Antibody Fv changes at an acidic site on a DUF6894 protein

This site on a DUF6894 family protein from Mesorhizobium poses a mixed chemical problem. Nonpolar side chains from strands and helix lie beside loops rich in aspartate and glutamate, so a binder must cover greasy surface without stranding charged groups away from water. Every structure here, and every gain, loss or lack of change in affinity, is computed rather than measured.

Target sequence: MAHGTTSSPPNLGLESLTDSRNNMPRYFLDLYNGDGLTVDREGQVFDTRERLRREAIRILPDIVRDEILEGDRTAITVKVRDENGRQVFEASLVVSSGWCD

Starting Fv sequence: VH: QVQLVQSGGGVVQPRRSLRLSCAASGFLVDLQYMHWVRQAPGKGLEWVAVIEKGGGDKYYADSVKGRFTVSRDNSKNTLYLQMNSLRAEDTSVYYCARDKRYKLLPGQYVIHLNTWGQGTLVTVSS VL: QPVLTQPPSASGSPGQRVTISCSGSSSNIGSFDVNWYQQLPGTAPKLLIYSNADRRSGVPDRFSGSKSGTSASLAISGLQSEDEAVYYCAAPDSSNPSVWVFGGGTKLTVL

Folding the sequences together gives this model.
């Protein structure tokens, strides 16, 4: 089954990522934050979309904890690439703060 | 914005003491690993000391162990280096630096000294 | 004995490519990512490259880093006069990952 079909998305993350030979493809989680772009060169394998989504999102709180105090606005993003370099998922955490006068 | 502003340097006689200060803004010093790194005139960078985030475990270069103490005052958001029993070879520009560490993936960490103070010259001479 | 070894100097003409080597051991470069710092005359060091090859925000893409085994390299293409600086490699050490080891520094001269 191919991602990006024009039909409705019938599966919200339980769809298998394993190919017909039961091999799990490798995905790369790149981080965009205040330091710059941190490229994931090792990658990680996932068997379902929900596990991929959960891992990409789970990274954000740990990283933002120290960065959220570095000013009025913090934005960090994880972009997930497949083995062909195509972006297949994206998650962002944005914090804005300010005094209310 | 993230900034480290240093003070407390100067000329001092051997065997005397001096305390360096490094005031932080834009982040909290107790939530980061904080380092002192020095550079003797015309020489390279030499790591001196670290105070870890949280519990504040401290480590020192052998050349300063027992003589220098790193500490912080969280209420003033300031890092200190107490230098006792100073020697001529301690003459250096002293930098404070923030070590930003975070786990990206299992077994993959990002670790770097991403913010440095402007440097404070300490000259130890008779 | 210096833990990370760099050539003491390097030079190139404007527009050329120069590389700066950094040699370590299994306890540092072999176990941890390498960072590169640029120190312009009279200023504090600045983080240039982290995680072996990732550029700090604002660093031009003509700066690149790589690592192989226990060695690392910083490459500067399209050399410009403002690149004249001292460059340091650095890494943690497996005996105590809270501690940094530095290279001796490489003074880059732009001819």
């Amino acid at each position: 089954m191919a991602h990006g079909t024009t039909s409705s998305p019938p599966n919200l993350g339980l769809e298998s990522l394993t190919d017909s030979r039961n091999n799990m493809p490798r995905y790369f989680l790149d981080l965009y934050n205040g330091d710059g772009l941190t490229v994931d060169r090792e990658g990680q394998v996932f068997d379902t979309r929900e596990r991929l989504r959960r891992e990409a999102i789970r990274i954000l709180p740990d990283i933002v904890r120290d960065e959220i105090l570095e000013g009025d606005r913090t934005a960090i993003t994880v972009k997930v690439r497949d083995e062909n370099g195509r972006q297949v998922f994206e998650a962002s955490l944005v914090v804005s703060s300010g005094w209310c006068d | 914005q993230v900034q480290l502003v240093q003070s407390g340097g100067g000329v001092v006689q051997p065997r005397r003491s001096l305390r360096l200060s490094c005031a932080a803004s834009g982040f909290l010093v107790d939530l980061q690993y904080m380092h002192w790194v020095r550079q003797a005139p015309g020489k390279g960078l030499e790591w001196v000391a670290v105070i870890e985030k949280g519990g504040g475990d401290k480590y020192y270069a052998d050349s300063v162990k027992g003589r220098f103490t790193v500490s912080r005052d969280n209420s003033k958001n300031t890092l200190y280096l107490q230098m006792n029993s100073l020697r001529a070879e301690d003459t250096s520009v002293y930098y404070c630096a923030r070590d930003k560490r975070y786990k990206l993936l299992p077994g993959q960490y990002v670790i770097h000294l991403n913010t440095w103070g402007q440097g404070t010259l300490v000259t130890v001479s008779s | 004995q210096p833990v990370l070894t760099q050539p003491p100097s390097a030079s190139g003409s404007p527009g050329q490519r120069v590389t700066i080597s950094c040699s370590g051991s299994s306890s540092n470069i072999g176990s941890f990512d390498v960072n590169w710092y640029q120190q312009l005359p009279g200023t504090a060091p600045k983080l240039l490259i982290y995680s072996n090859a990732d550029r700090r925000s604002g660093v031009p893409d003509r700066f690149s880093g790589s690592k192989s085994g226990t060695s690392a390299s910083l490459a500067i293409s399209g050399l410009q006069s403002e690149d004249e600086a001292v460059y340091y490699c650095a890494a943690p050490d497996s005996s105590n990952p809270s501690v940094w080891v530095f290279g001796g520094g490489t003074k880059l001269t732009v001819l």

Numbering is sequential along each chain, not by an antibody scheme. Binder residues are marked heavy or light, and all others belong to the target. Each trial is built on, and compared with, the best design so far, initially the starting Fv.

Trial 1. Heavy F27L, Y102E, L104P and P106Y are made together. Heavy Tyr102 packs against Leu31 and Ile63 and hydrogen-bonds to Asn33 and Asp35, while heavy Leu104 rests on Leu31. Heavy Phe27 grazes Leu69, and heavy Pro106 grazes Gln44 and Glu55. Predicted affinity falls sharply, and no reliable binding geometry emerges. Lost nonpolar cover and an altered CDR-H3 backbone are plausible causes, though the changes cannot be separated.

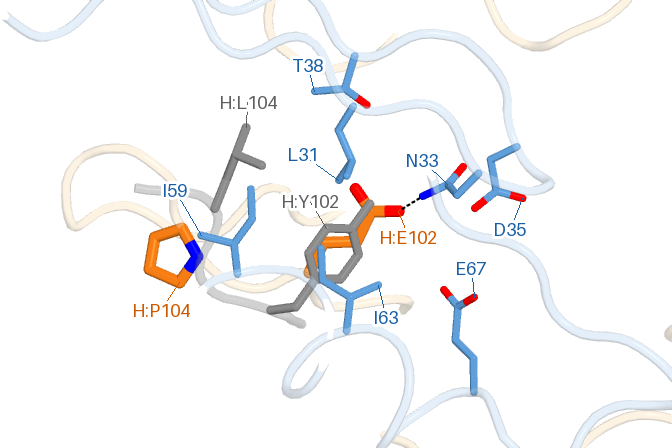
Heavy Y102E and L104P near target Leu31, Asp35 and Ile63, with old side chains gray, new ones orange and target residues blue. Only one of the repeated predictions is pictured each time, with dashes for its possible hydrogen bonds; only those that persist from model to model count as bonds in the text.

Trial 2. Heavy R101A, Y102Q and L104Q replace an arginine that brushes Asp66 and the residues covering Leu31. The result is a steep fall in predicted affinity. The complex cannot be placed with confidence, perhaps because glutamine, although uncharged, is too polar for this patch.

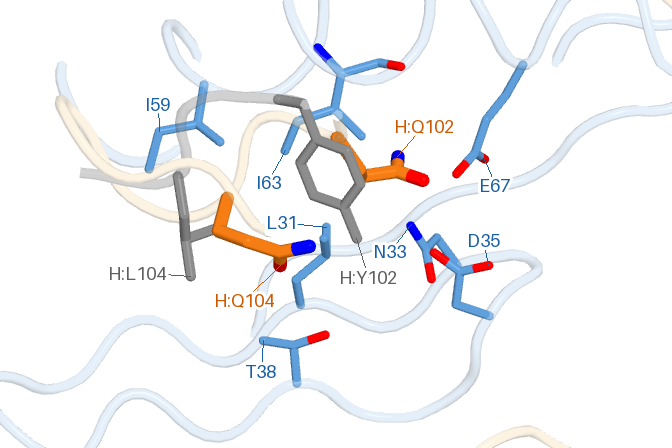
Heavy Y102Q and L104Q, overlaid on the earlier design's pose, near target Leu31, Ile59 and Ile63.

Trial 3. Heavy R98V, Y102Q and L104G accompany light D54T. Besides the residues over Leu31, these replace heavy Arg98, salt-bridged to Glu70, and light Asp54, which contacts Thr38, hydrogen-bonds to the Val39 backbone and pairs with Arg41. Predicted affinity again falls far, with no dependable pose. Charge pairing and nonpolar packing are removed together, and either loss could matter.

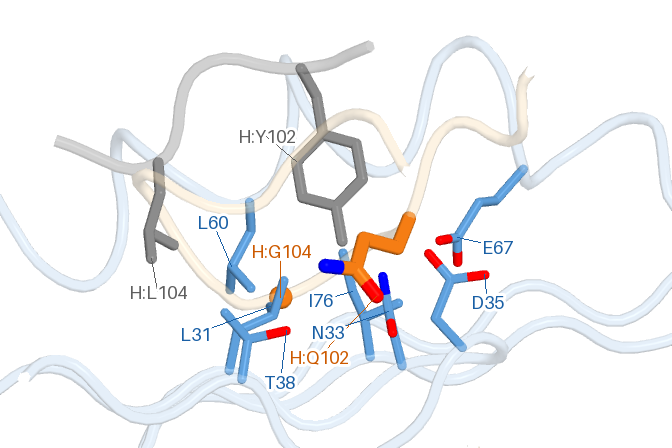
Heavy Y102Q and L104G, superimposed on the earlier design's pose, near target Leu31, Asn33 and Asp35.

Trial 4. Heavy R101T, L104V and L105I alter the arginine beside Asp66 and the leucines lying on Leu31 and Ile59, respectively. Predicted affinity falls. Heavy Thr101 makes no lasting contact, and heavy Val104 and Ile105 only skim the target. Heavy Tyr102 loses Asp35 and Ile63, and heavy Gln108 loses Glu42. Nonpolar character alone seems insufficient, since these β-branched side chains may fit less well than leucine.

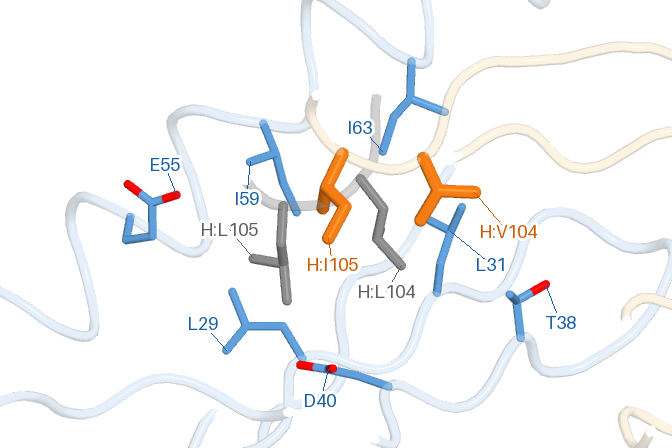
Heavy L105I and L104V near target Leu29, Leu31 and Ile59.

Trial 5. Heavy L105F is combined with light A53S and R56Y. The outgoing residues pack on Ile59, graze Arg41 and lie against Asp35, respectively. Predicted affinity rises, and all three changes are kept. Heavy Phe105 spans Leu29, Gln44, Glu55 and Ile59, light Ser53 hydrogen-bonds to Arg41, and light Tyr56 stays against Asp35. The broader ring and new hydrogen bond probably outweigh the loss of heavy Leu104's packing on Leu31 and heavy Asn114's bond to Asp35.

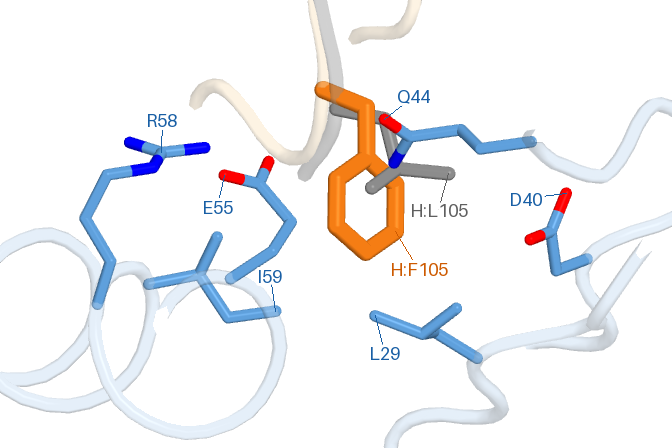
Heavy L105F near target Leu29, Gln44, Glu55 and Ile59.

Trial 6. Heavy Y102E alone replaces the tyrosine that links Leu31 and Ile63 with Asn33 and Asp35. Predicted affinity falls steeply, and the binder has no credible placement. Glutamate likely both removes the ring's packing and brings negative charge close to Asp35 and Glu67. This change could by itself account for the outcome of trial 1.

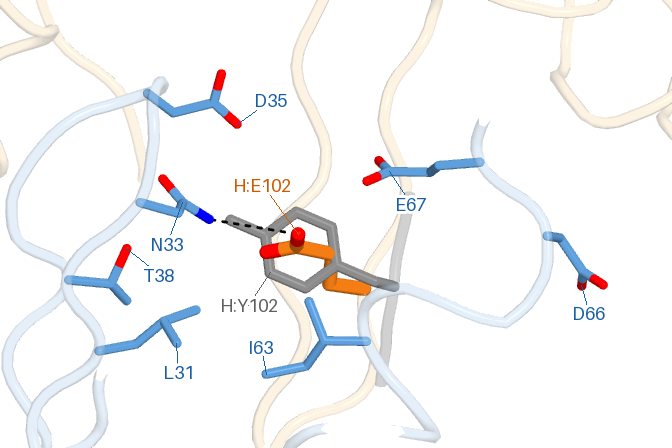
Heavy Y102E near target Leu31, Asp35, Ile63 and Glu67.

Trial 7. Heavy K100I and F105S replace the lysine salt-bridged to Asp35 and Glu67 and the ring over Leu29 and Ile59. A large fall in predicted affinity follows. Heavy Ile100 scarcely reaches Asp35, while heavy Ser105 turns to Asp40, Gly43 and Gln44. Heavy Tyr102 also loses its hydrogen bonds. New contacts by neighboring CDR-H3 residues apparently cannot repay the lost charge pairing and nonpolar cover.

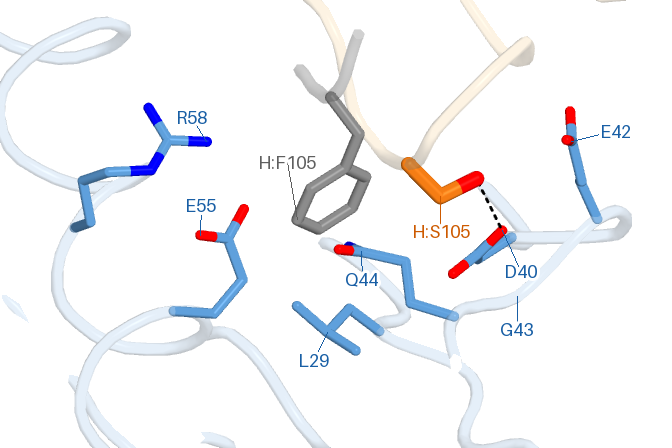
Heavy F105S near target Leu29, Asp40, Gly43 and Gln44.

Trial 8. Light S57E changes a residue whose backbone hydrogen-bonds to that of Asp35. Here predicted affinity falls. The backbone bond survives and heavy Leu104 regains Leu31, so the contacts do not explain the decline. Repulsion between the added carboxylate and Asp35 is a reasonable inference.

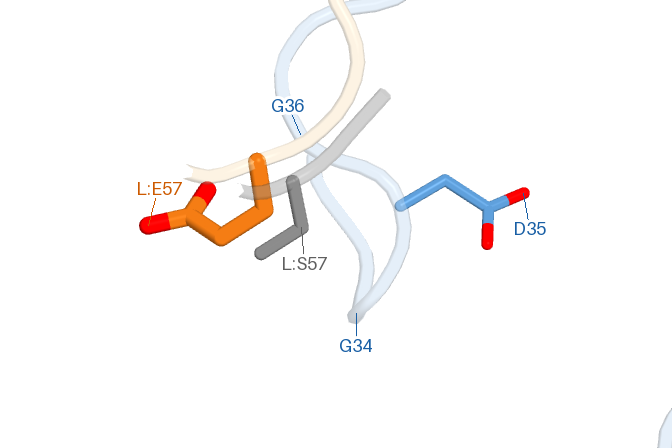
Light S57E beside target Gly34, Asp35 and Gly36.

Trial 9. Heavy F27M, R98K and F105K join light Y50W. The old heavy residues contact Ile68, Glu70 and the Leu29/Ile59 patch, respectively. Light Tyr50 packs on Asp35 and Thr38 and hydrogen-bonds to Thr38 and the Leu37 backbone. Predicted affinity falls by a wide margin, leaving the pose uncertain. Lysine may be ill suited to the nonpolar patch, and tryptophan is bulkier than tyrosine and lacks its hydroxyl, but neither effect is isolated.

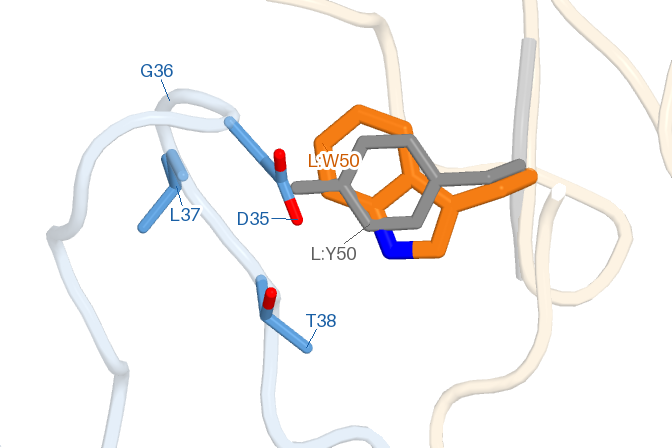
Light Y50W near target Asp35, Leu37 and Thr38.

Trial 10. Heavy F27W enlarges a ring resting on Ile68, and light Y56R restores the starting residue where tyrosine packs on Asp35. Predicted affinity is essentially unchanged, and neither change is kept. Heavy Trp27 still meets Ile68, while light Arg56 only brushes Asp35. Both positions appear tolerant of these swaps, unless their effects cancel.

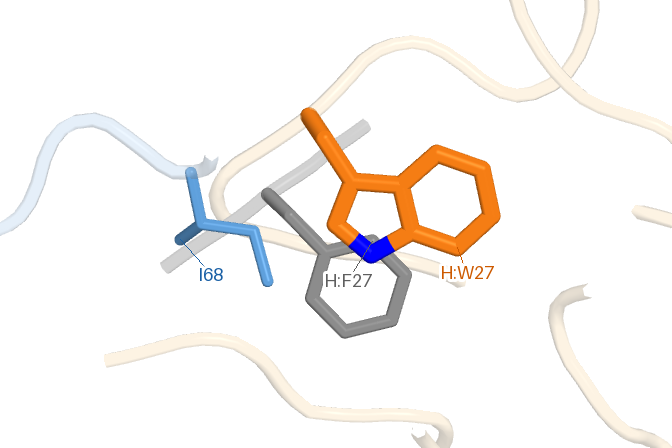
Heavy F27W beside target Ile68.

Trial 11. Heavy I111Y changes a CDR-H3 residue with no persistent target contact. Predicted affinity rises, and the change is carried forward. The tyrosine makes no steady contact either, although heavy Gln1 gains a backbone hydrogen bond with Glu70. Support for the loop's shape is possible, but the contacts offer no direct explanation.

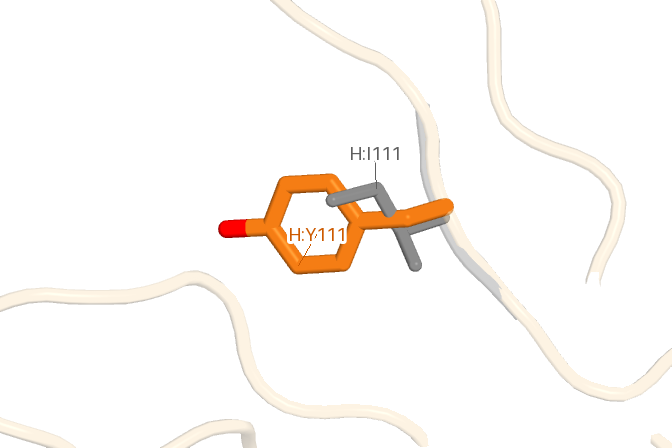
Heavy I111Y, with no target residue near enough to be drawn.

Trial 12. Heavy G26S and F105Y are tested with light Y50L. Heavy Gly26 skims Leu69 and Glu70, heavy Phe105 covers Leu29 and Ile59, and light Tyr50 holds the loop from Asp35 to Thr38. Predicted affinity falls markedly. Heavy Ser26 engages Glu70, but light Leu50 retains only a glancing contact with Thr38. Heavy Tyr105 leaves the nonpolar patch for Asp40 and Gln44, perhaps because its hydroxyl needs a polar partner. These losses probably outweigh the contacts that other residues gain with Asp35.

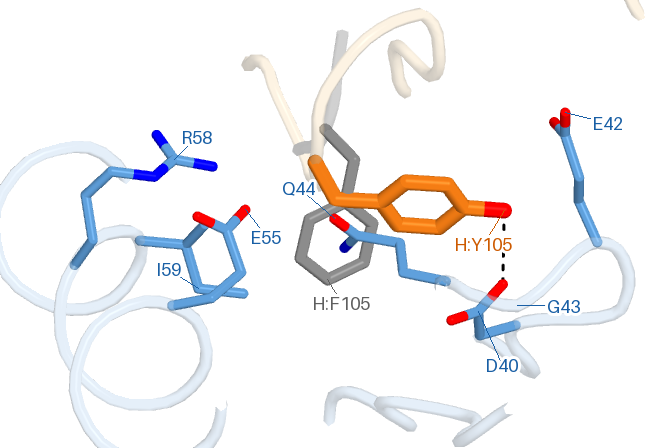
Heavy F105Y near target Asp40, Gln44 and Ile59.

Trial 13. Heavy Y102F removes the hydroxyl from the tyrosine bonded to Asn33 and Asp35, and heavy P106R replaces a proline grazing Glu55 and Arg58. Predicted affinity rises, so both are retained. Heavy Phe102 gives up the hydrogen bonds but keeps Leu31 and Ile63. Heavy Arg106 forms salt bridges with Asp40 and Glu42 and hydrogen-bonds to Gln44, while heavy Phe105 reaches Val78. The arginine may supply the gain, and the ring at heavy 102 seems to matter more than its hydroxyl.

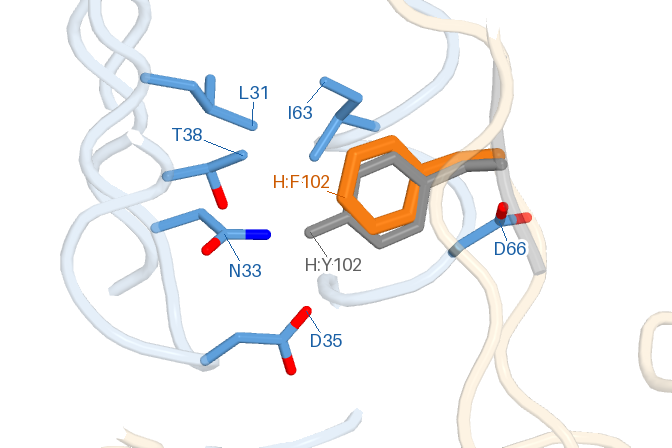
Heavy Y102F near target Leu31, Asn33, Asp35 and Ile63.

Trial 14. Heavy G26T, Q32K, D99E and Q108R are introduced together. Heavy Gly26 has a backbone bond with Glu70, heavy Gln32 grazes Asp66, heavy Asp99 has no steady partner, and heavy Gln108 hydrogen-bonds to Glu42. With this set predicted affinity rises, and all four changes stay. Heavy Lys32 pairs with Asp66, and heavy Thr26, Val2 and Arg98 pack on Ile68. Heavy Arg108 bonds to the Val39 backbone, while heavy Glu99 has no lasting contact. The gains seem to outweigh lost contacts with Leu69 and Glu70, including heavy Arg98's salt bridge, and the closeness of heavy Arg108 to the like-charged Arg41.

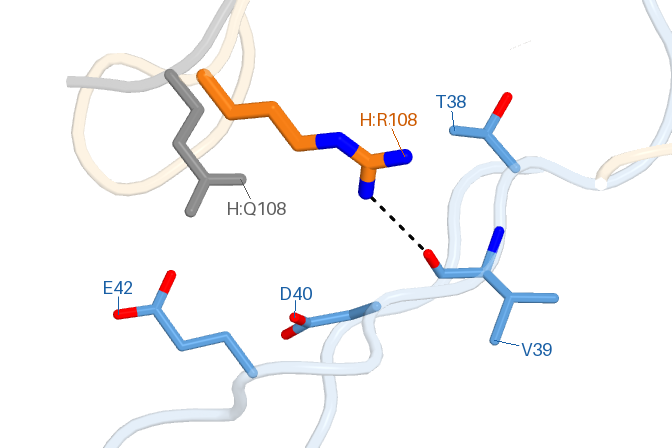
Heavy Q108R near target Val39, Asp40 and Glu42.

Trial 15. Heavy T26R, K100R and L104G accompany light R55L. The old residues respectively pack on Ile68, pair with Asp35 and Glu67, rest on Leu31 and brush Asp35. Predicted affinity falls. The pose shifts, and although heavy Arg100 preserves the salt bridges, the other new residues make only faint contacts. Packing on Ile68 by heavy 26, Val2 and Arg98 disappears, as does heavy Lys32's salt bridge, which probably explains the decline.

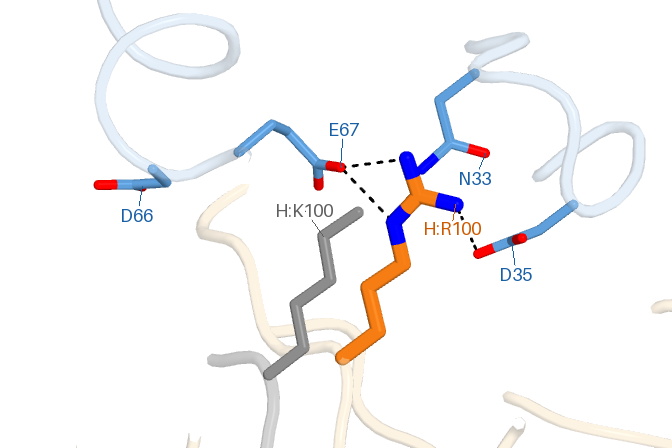
Heavy K100R near target Asp35, Asp66 and Glu67.

The best design overall comes from trial 14. It carries heavy G26T, Q32K, D99E, Y102F, L105F, P106R, Q108R and I111Y, with light A53S and R56Y. Its interface is modelled with confidence, and its predicted affinity is far above that of the start.

Final Fv sequence: VH: QVQLVQSGGGVVQPRRSLRLSCAASTFLVDLKYMHWVRQAPGKGLEWVAVIEKGGGDKYYADSVKGRFTVSRDNSKNTLYLQMNSLRAEDTSVYYCAREKRFKLFRGRYVYHLNTWGQGTLVTVSS VL: QPVLTQPPSASGSPGQRVTISCSGSSSNIGSFDVNWYQQLPGTAPKLLIYSNSDRYSGVPDRFSGSKSGTSASLAISGLQSEDEAVYYCAAPDSSNPSVWVFGGGTKLTVL

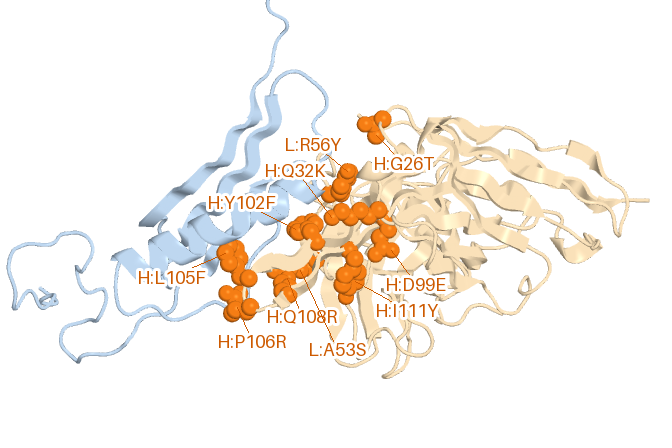
The final complex, with the target pale blue, the binder pale orange and side chains differing from the start as orange spheres.

The predictions favor a nonpolar CDR-H3 center flanked by positive charge. Heavy 102 suits an aromatic ring over Leu31 and Ile63, with leucine beside it at heavy 104, and heavy 105 suits phenylalanine against Leu29, Ile59 and Val78. Basic side chains at heavy 32, 100 and 106 meet Asp66, Asp35/Glu67 and Asp40/Glu42, respectively, while heavy Val2, Thr26 and Arg98 cover Ile68. Light Tyr50, Ser53, Asp54 and Ser57 supply polar contacts along the loop from Asp35 to Arg41. Heavy Tyr111 is also favored, for unclear reasons.

The clearest predicted liabilities are acids near Asp35, at heavy 102 or light 57. On the weaker evidence of combined changes, the predictions also disfavor small or polar residues at heavy 104 and 105, loss of charge at heavy 100, and replacement of light Tyr50.